Fitting an antibody to a mixed oily and charged surface on a DUF503 protein

A beta strand with exposed backbone poses several chemical problems at once. Its amides and carbonyls need hydrogen-bond partners, its nonpolar side chains favor being covered, and its charged side chains resist losing their water. On this target, a bacterial DUF503 domain-containing protein, oily and acidic residues alternate along such a strand, beside a helix carrying both kinds of charge. The binder is an antibody Fv, a pair of heavy-chain and light-chain variable domains. Nothing here is measured: every structure and every effect on binding is a computed prediction.

Target sequence: MTAVGLLTVDLQIPGSRSLKSKRKVVKSIVARLRQRFNVAVAEVDYLDKWQRCLIGVSAVSNDARHVDSQLRKALDSIEGMGLAVILDFEIEIL

Starting antibody: VH: QVQLQQSGPDVVRPGVSVKISCKGSGYTSNLKAMHWVKQSHAKSLEWIGVIMLQVDVAKYNQKFKGKAAITVDKSSSTAYLELARLTSEDSAIYYCASPYGVSALEYWGQGTSVTVSS VL: DIVLTQSPATLSVTPGDSVSLSCRASQTIGQRLHWYQQKSHESPRLLIKYADELESGIPSRFSGSGSGTDFTLSINSVETEDFGMYFCQQAVKLKGTFGAGTKLELK

Co-folded model of the target and the binder:
Amino acid sequence: MTAVGLLTVDLQIPGSRSLKSKRKVVKSIVARLRQRFNVAVAEVDYLDKWQRCLIGVSAVSNDARHVDSQLRKALDSIEGMGLAVILDFEIEIL
Amino acid sequence: QVQLQQSGPDVVRPGVSVKISCKGSGYTSNLKAMHWVKQSHAKSLEWIGVIMLQVDVAKYNQKFKGKAAITVDKSSSTAYLELARLTSEDSAIYYCASPYGVSALEYWGQGTSVTVSS
Amino acid sequence: DIVLTQSPATLSVTPGDSVSLSCRASQTIGQRLHWYQQKSHESPRLLIKYADELESGIPSRFSGSGSGTDFTLSINSVETEDFGMYFCQQAVKLKGTFGAGTKLELK
């Protein structure tokens, strides 16, 4: 049975003083997640904000527990990078 | 190894405010968020809100908007919960708690009893 | 909004009994559920993360299971030190709401 999950993470990037500096941080986060996990990742909101972004992360598998584990690890990875501050998150398994 | 120390109990009259402190010690540089939880007379736990310590951004349970204010002093690793316009329904034990990571609350303060005298 | 329903409200047992405590979520939450123990006059203590991951320092007689909406905390051979309140908490988002708790007490 196909399982799908969605993680959304609301991030603040303190000290960023331009869209260029924010986008550099966001690109780094997105790239690291894609390299570590079998997930799709994108910035999905606050695209014009200097210090804020919403990141969407999705995973698909034949096992809902695996999807859940991947998204948990992705969230933990974002926290551990130290590049941004998590303001909120939500995980949904479909 | 991380310890959360809360301020002592308060007995107050209706209508006043109280401010509870929660100070972290130990390896507190890894703490990113401080949650506040109310435990009422019925023993139930209610999530009040959280503050992201690095950026001083607080989020609240809708039930406690207008009642609770959460702040932080980053230099001392101390978070505060202020409760306004107290009534007898605010009599409870208030806990601060923090995850080591993002979610599970590994560290808890000892609790602060607030009693609103009738 | 996710509602967690814990049952039974009170569970009276004799030391040595094996018991199961239930937590049911109003919608599917994967394994995003934590369990806490609170003994009399103490702060809550994290027992189990993510439905089935036993926290360091917790006796192995405690275990958790479940995924989706139905979750179980099991205590194999209850000891007298285990009496108290047990709470589940959903962890699908930053606002981590709790169930109403199950009181485990001496019969």

Numbering runs sequentially along each chain and follows no antibody scheme. In the starting model, the second heavy-chain loop covers the target's Val85 and Leu87, and the third reaches Leu75 and Phe89. The third light-chain loop makes backbone hydrogen bonds to the target's Phe89 and Ile91, while the other light-chain loops meet the helix around Asp68 and Arg72. Each candidate is built on the running best, initially this design.

The binder bearing heavy-chain Q54E + light-chain A91I + light-chain K93Q is predicted to stick far worse than the running best. Beforehand, heavy-chain Gln54 rests on the target's Val85, light-chain Ala91 grazes Phe89, and light-chain Lys93 lies against Glu90. The candidate has no reliable bound arrangement. Adding an acid and removing a base may suit this acidic site poorly, and isoleucine may be too bulky, but the effects cannot be separated.

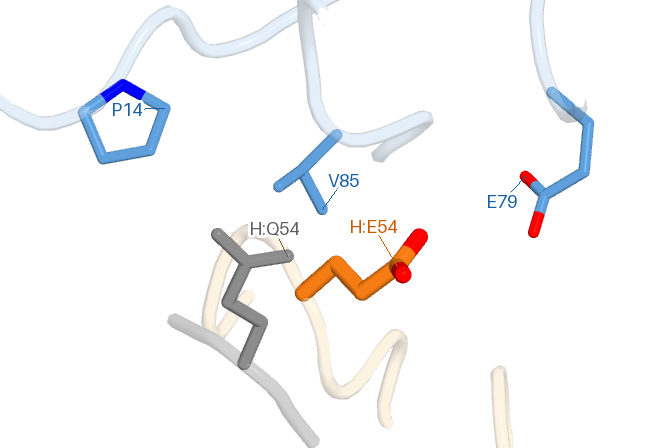
Heavy-chain Q54E is laid onto the earlier pose near the target's Pro14, Glu79 and Val85, with the old side chain gray, the new one orange and target residues blue. Dashes in these pictures mark polar contacts in a single prediction; the text goes by what most predictions agree on, which may be fewer bonds.

With light-chain L94F, binding is expected to increase relative to the running best. Leucine touches the target's Asp88 and Phe89, and phenylalanine extends that contact to Ile86 and Leu87. The backbone hydrogen bond to Phe89 disappears, but the broader nonpolar cover seems to outweigh it. The change is carried forward.

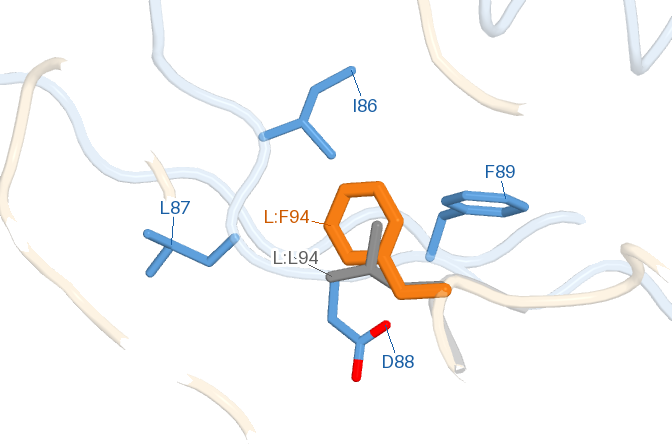
Light-chain L94F is shown with the target's Ile86, Leu87, Asp88 and Phe89.

Once heavy-chain V57E + light-chain F94H is made, the binder is predicted to grip far more loosely than the running best. Heavy-chain Glu57 still touches the target's Leu87, placing a charge where valine offered an oily surface. Light-chain His94 hydrogen-bonds to the Leu87 backbone but no longer covers Ile86 or Leu87. Either gain in polarity could be costly.

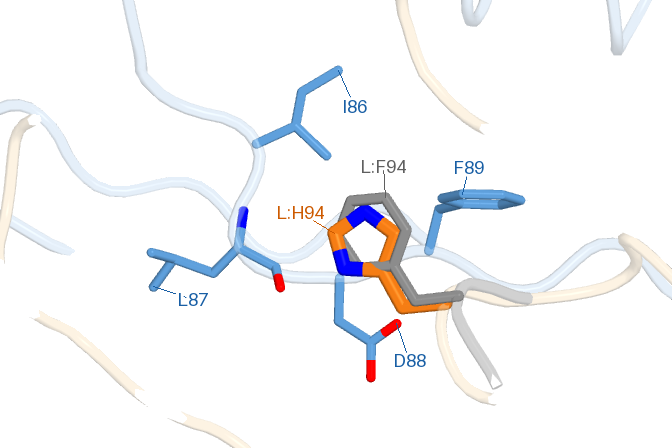
Light-chain F94H appears beside the target strand from Ile86 to Phe89.

The candidate bearing light-chain T28S + Y50L + E53S is computed to stick far worse than the running best. Light-chain Thr28 only brushes the target's Ile93, but Tyr50 lies against the target's Arg72 and Glu53 forms a salt bridge with it. No dependable complex emerges afterward, plausibly because that arginine loses its aromatic and acidic partners together.

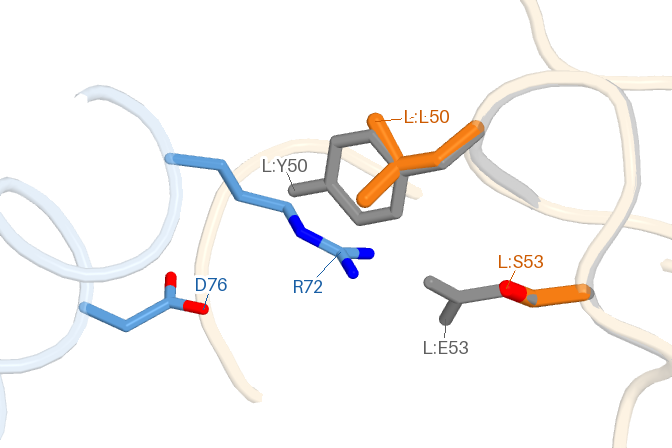
Light-chain Y50L + E53S is overlaid on the earlier pose near the target's Arg72 and Asp76.

For heavy-chain K32I + light-chain Y50F + light-chain E53Q, binding is expected to fall sharply relative to the running best. Heavy-chain Lys32 pairs with the charge of the target's Glu79 and hydrogen-bonds to its backbone, and an isoleucine side chain can do neither. The light-chain changes remove a hydroxyl and a charge beside the target's Arg72. The candidate's placement is uncertain, with the missing salt bridges a likely cause.

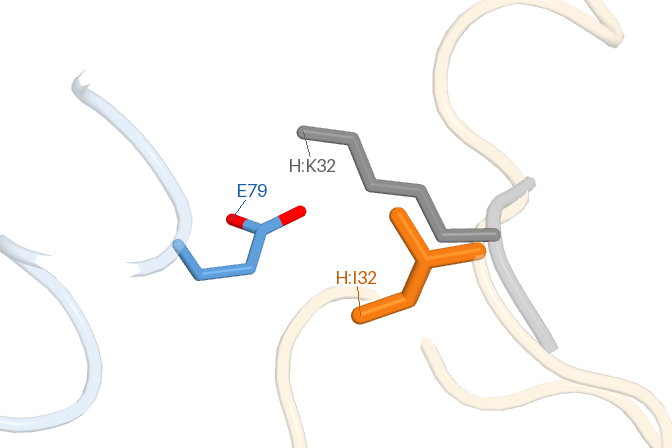
Heavy-chain K32I is laid onto the earlier pose beside the target's Glu79.

Once light-chain R32F is made, the modelled grip is far looser than that of the running best. This arginine, in the first light-chain loop, lies against the target's Ile91, and with phenylalanine the antibody finds no convincing position. A ring would ordinarily suit an isoleucine neighbor, so the contact does not explain the result.

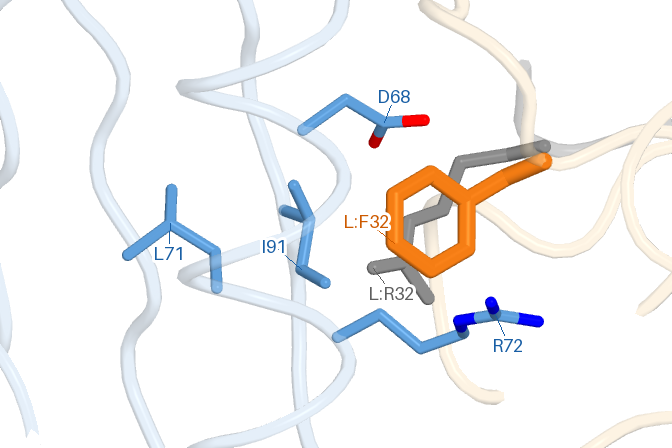
Light-chain R32F is overlaid on the earlier pose among the target's Asp68, Leu71, Arg72 and Ile91.

The binder bearing light-chain V92T is predicted to stick about as well as the running best. Both residues hydrogen-bond to the target's Ile91 backbone through their own, which probably makes a similarly shaped side chain acceptable. Heavy-chain Lys59 gains a salt bridge to the target's Asp10, and light-chain Arg32 a hydrogen bond to the Asp68 backbone, without clear benefit. Valine stays.

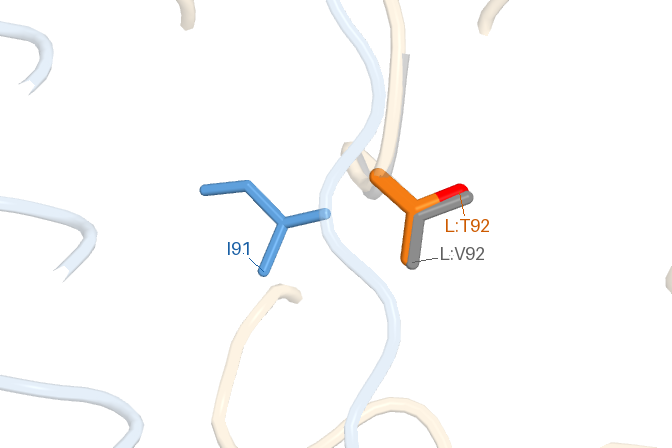
Light-chain V92T is shown with the target's Ile91.

With heavy-chain A33S + light-chain F94L + light-chain K95P, expected binding drops far below the running best. Neither heavy-chain position 33 nor light-chain position 95 steadily touches the target, before or after. Light-chain Leu94 retains only the target's Asp88, heavy-chain Lys59 leaves Leu87 and bridges to Asp88, and light-chain Arg32 approaches the like-charged Arg72. Proline may distort the loop, although it is not tested alone.

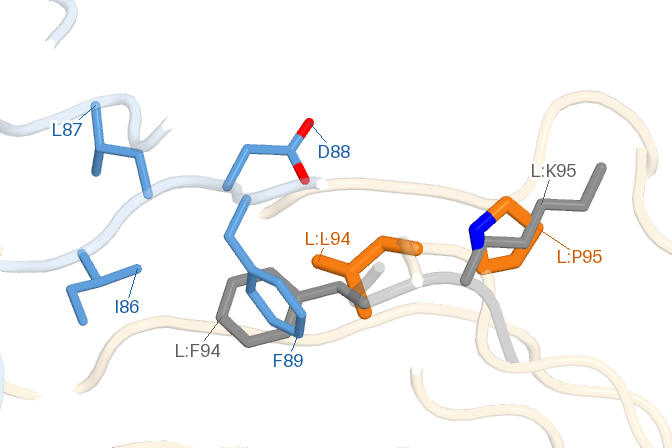
Light-chain F94L + K95P appears alongside the target's Ile86 through Phe89.

Once heavy-chain Q54R + light-chain G30H + light-chain F94K is made, the binder is predicted to hold far more loosely than the running best. Light-chain Lys94 trades nonpolar cover for salt bridges to the target's Asp88 and Glu90, and light-chain His30 settles against Ile93. However, the antibody shifts: heavy-chain Arg54 only skims the target, and heavy-chain Met52 loses Val85 and Leu87. New charge pairs apparently cannot repay the lost packing.

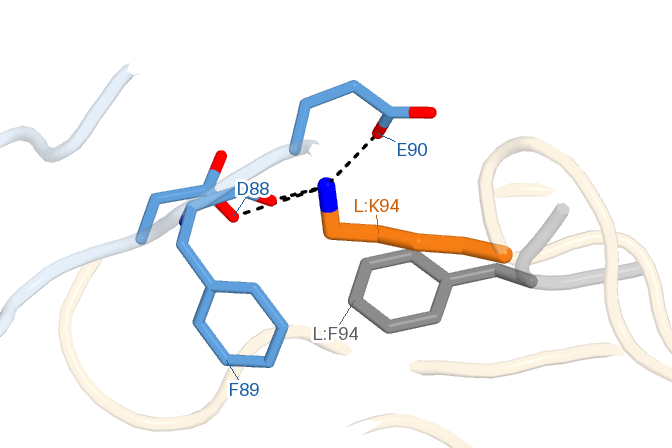
Light-chain F94K is shown near the target's Asp88, Phe89 and Glu90, with the old binder laid onto the new pose.

The candidate bearing heavy-chain E106G + light-chain Q31S + light-chain F94L is computed to stick about as well as the running best. Heavy-chain position 106 makes no steady contact either way. Light-chain Ser31 adds a side-chain hydrogen bond to the target's Asp68, while light-chain Leu94 gives up Ile86 and Leu87 but recovers the backbone bond to Phe89. Gains and losses may cancel, and the changes are not kept.

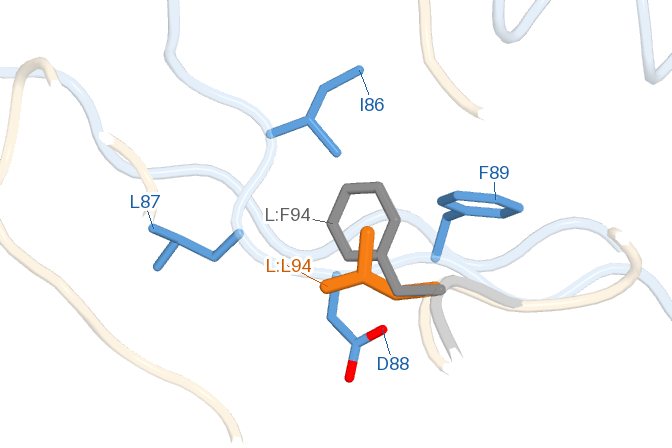
Light-chain F94L is shown against the target's Ile86, Leu87, Asp88 and Phe89.

For heavy-chain K59Y, binding is expected to decrease greatly relative to the running best. The lysine lies across the target's Leu87 and Asp88, whereas the tyrosine candidate cannot be placed with confidence. A flexible carbon chain with a positive tip probably suits this oily and acidic pair better than a rigid, neutral ring.

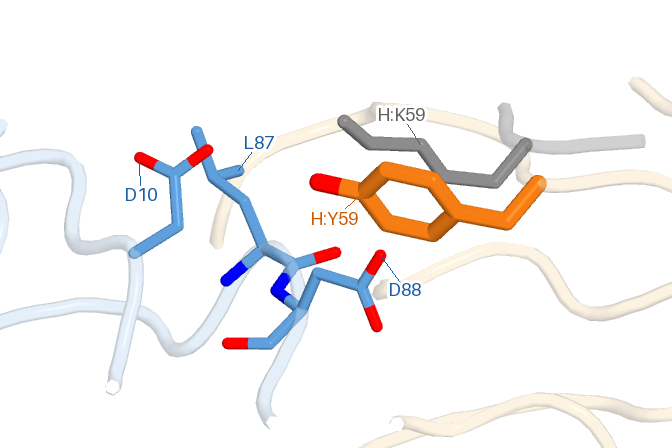
Heavy-chain K59Y is overlaid on the earlier pose near the target's Asp10, Leu87 and Asp88.

Once heavy-chain V55T + light-chain Q31S is made, the predicted grip is far weaker than that of the running best. Heavy-chain Val55 nestles among the target's Gln12, Pro14 and Val85, and light-chain Gln31 bonds to Asp68 through its backbone. No trustworthy complex results from the changes. Since the serine is tolerated in an earlier combination, suspicion falls on threonine's hydroxyl entering a largely nonpolar spot.

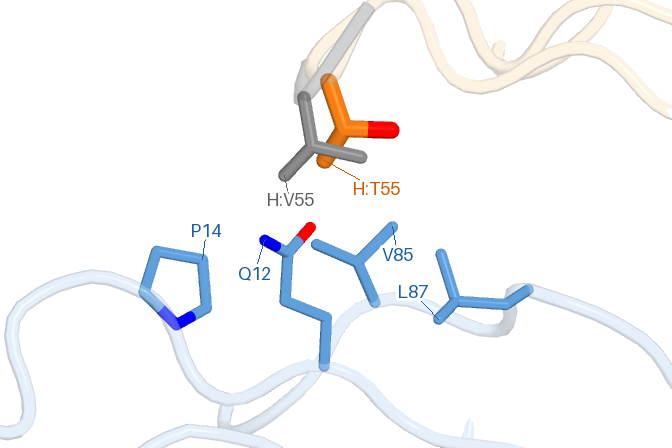
Heavy-chain V55T appears with the target's Gln12, Pro14, Val85 and Leu87.

The binder bearing light-chain Q31S + K93R is predicted to stick better than the running best. Light-chain Ser31 keeps the backbone bond to the target's Asp68, and light-chain Arg93 forms a salt bridge with Glu90, which lysine merely touched. Light-chain Phe94 also gains a backbone bond to the target's Asp88. Arginine's longer reach may help, but neither change is isolated. Both are carried forward.

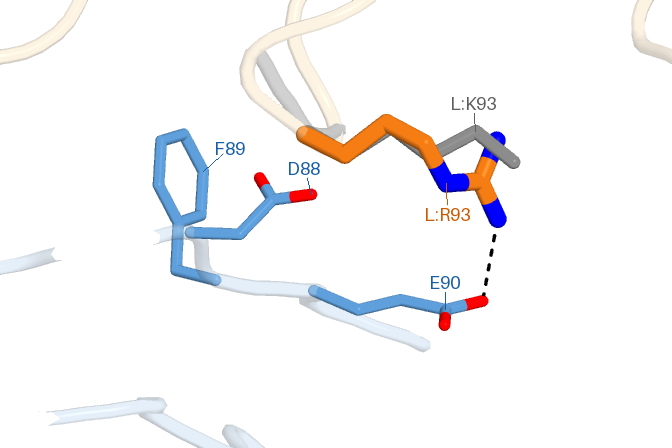
Light-chain K93R is shown beside the target's Asp88, Phe89 and Glu90.

With light-chain R32F + R93F + F94G, binding is expected to fall far below the running best. The changes replace the arginine touching the target's Ile91, remove the charge paired with Glu90, and delete the ring covering Ile86 through Phe89. The model settles on no clear complex, perhaps because so much of the hold on the strand goes at once.

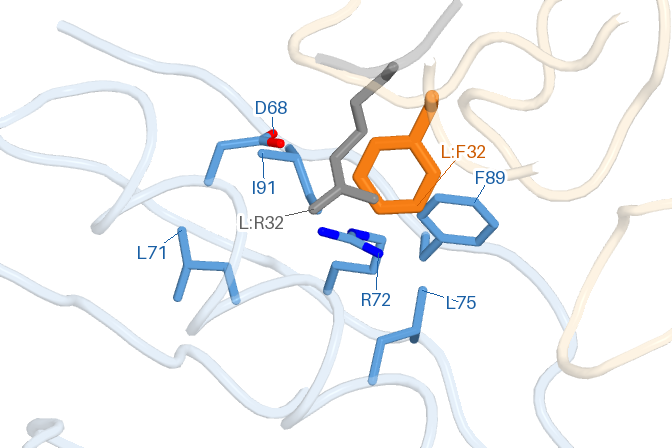
Light-chain R32F appears among the target's Asp68, Leu71, Arg72, Leu75, Phe89 and Ile91.

Once light-chain E53Q + R93N + F94Y is made, the binder is computed to grip far more loosely than the running best. Neutral amides replace the salt-bridge partners of the target's Arg72 and Glu90, and the ring beside Ile86 and Leu87 acquires a hydroxyl. Any of these could hurt, and the bound geometry is too uncertain to say which does.

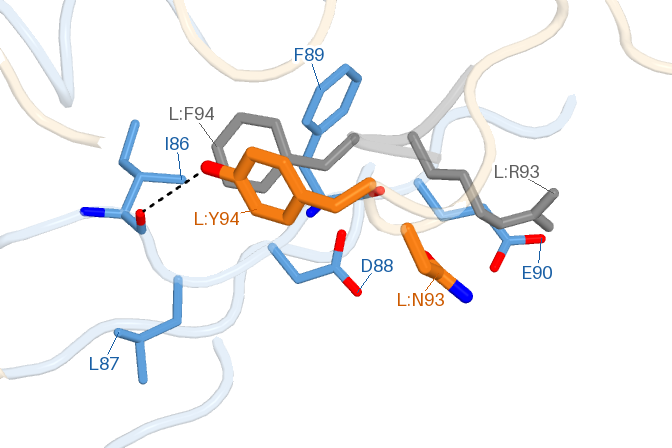
Light-chain R93N + F94Y is shown along the target strand from Ile86 to Glu90.

The candidate bearing light-chain R32F + F94L + K95L is predicted to stick better than the running best. Where arginine touched only the target's Ile91, light-chain Phe32 spans helix and strand, contacting Asp68, Arg72, Ile91 and Ile93. Light-chain Thr28 and Val92 gain packing against Ile93 and Ile91, respectively. Light-chain Leu94 covers just Asp88 and Phe89, and position 95 still makes no steady contact. Because R32F alone fares so badly, its fit seems to depend on its neighbors, whether these accompanying changes or the inherited Ser31 and Arg93. All three changes are kept.

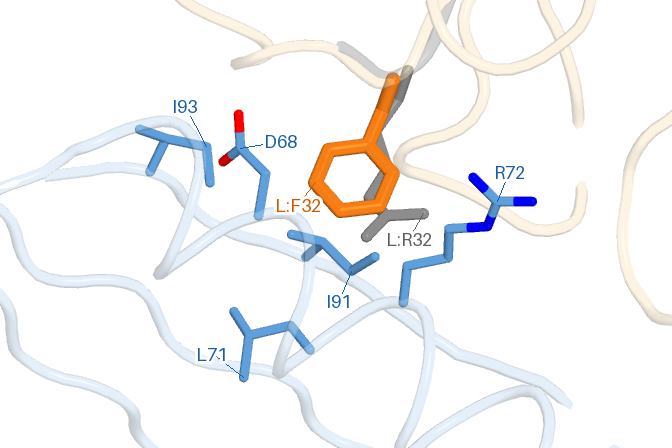
Light-chain R32F is shown with the target's Asp68, Arg72, Ile91 and Ile93.

For light-chain A91V, expected binding decreases steeply relative to the running best. The alanine lightly touches the target's Phe89 and Ile91, and valine leaves the antibody without a reliable placement. Together with the earlier candidate containing isoleucine here, this suggests too little room for a branched side chain.

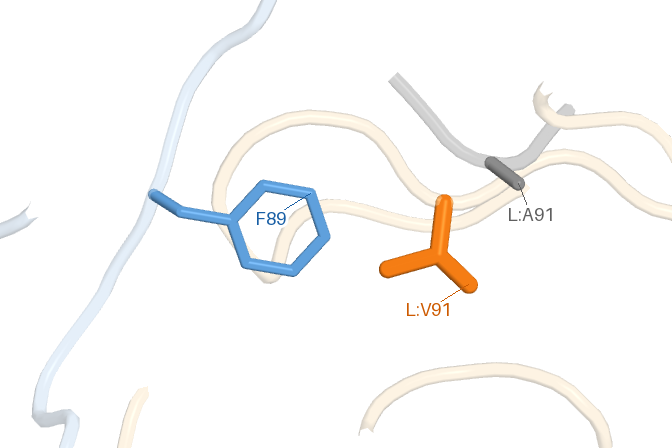
Light-chain A91V is laid onto the earlier pose beside the target's Phe89.

Once heavy-chain V102S + light-chain R93A is made, the predicted grip is far looser than that of the running best. Heavy-chain Val102 sits among the target's Leu75, Glu79, Ile86 and Phe89, while light-chain Arg93 engages Glu90 and the Ile91 backbone. The smaller replacements yield no credible complex, presumably through loss of nonpolar packing, charge pairing or both.

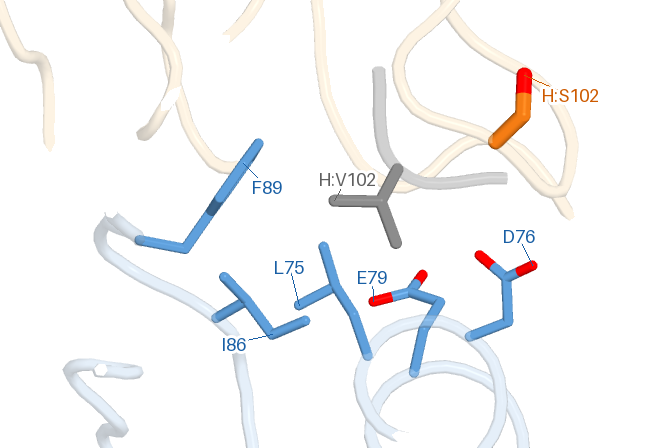
Heavy-chain V102S is overlaid on the earlier pose near the target's Leu75, Glu79, Ile86 and Phe89.

The best design overall carries light-chain Q31S + R32F + K93R + K95L, with position 94 back at leucine and the heavy chain unchanged. It is predicted to bind far better than the start, and its interface is modelled with confidence.

Final antibody: VH: QVQLQQSGPDVVRPGVSVKISCKGSGYTSNLKAMHWVKQSHAKSLEWIGVIMLQVDVAKYNQKFKGKAAITVDKSSSTAYLELARLTSEDSAIYYCASPYGVSALEYWGQGTSVTVSS VL: DIVLTQSPATLSVTPGDSVSLSCRASQTIGSFLHWYQQKSHESPRLLIKYADELESGIPSRFSGSGSGTDFTLSINSVETEDFGMYFCQQAVRLLGTFGAGTKLELK

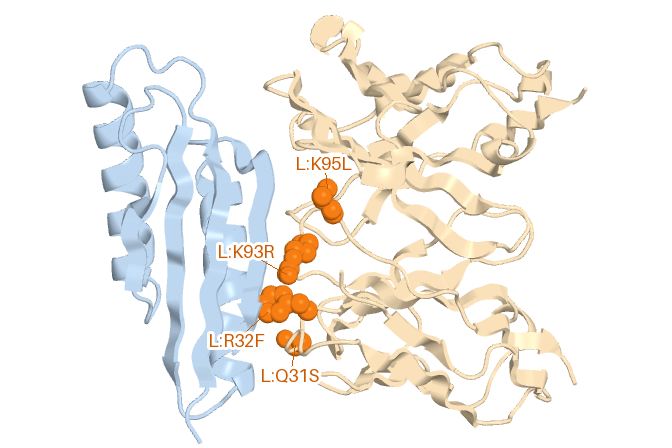
The whole final complex shows the target in pale blue and the binder in pale orange, with side chains that differ from the start as orange spheres.

The predictions favor nonpolar cover for this target's oily residues: heavy-chain Met52, Val55 and Val57 over Val85 and Leu87, and heavy-chain Val102 against Leu75 and Phe89. Light-chain position 94 suits leucine or phenylalanine, depending on context. In the same loop, they favor a small Ala91 and a backbone hydrogen bond from position 92, which valine or threonine can supply. Light-chain Phe32 can span helix and strand, but is favored only in the company of Ser31, Arg93, Leu94 and Leu95.

Around that core, the predictions favor complementary polar partners: heavy-chain Lys32 for the target's Glu79, heavy-chain Lys59 near Asp88, light-chain Ser31 for Asp68, light-chain Glu53 and Tyr50 for Arg72, and light-chain Arg93 for Glu90. Although much of the evidence comes from combined changes, they disfavor neutralizing those charges, putting polar groups on the oily patches, and crowding the loop that runs along the strand.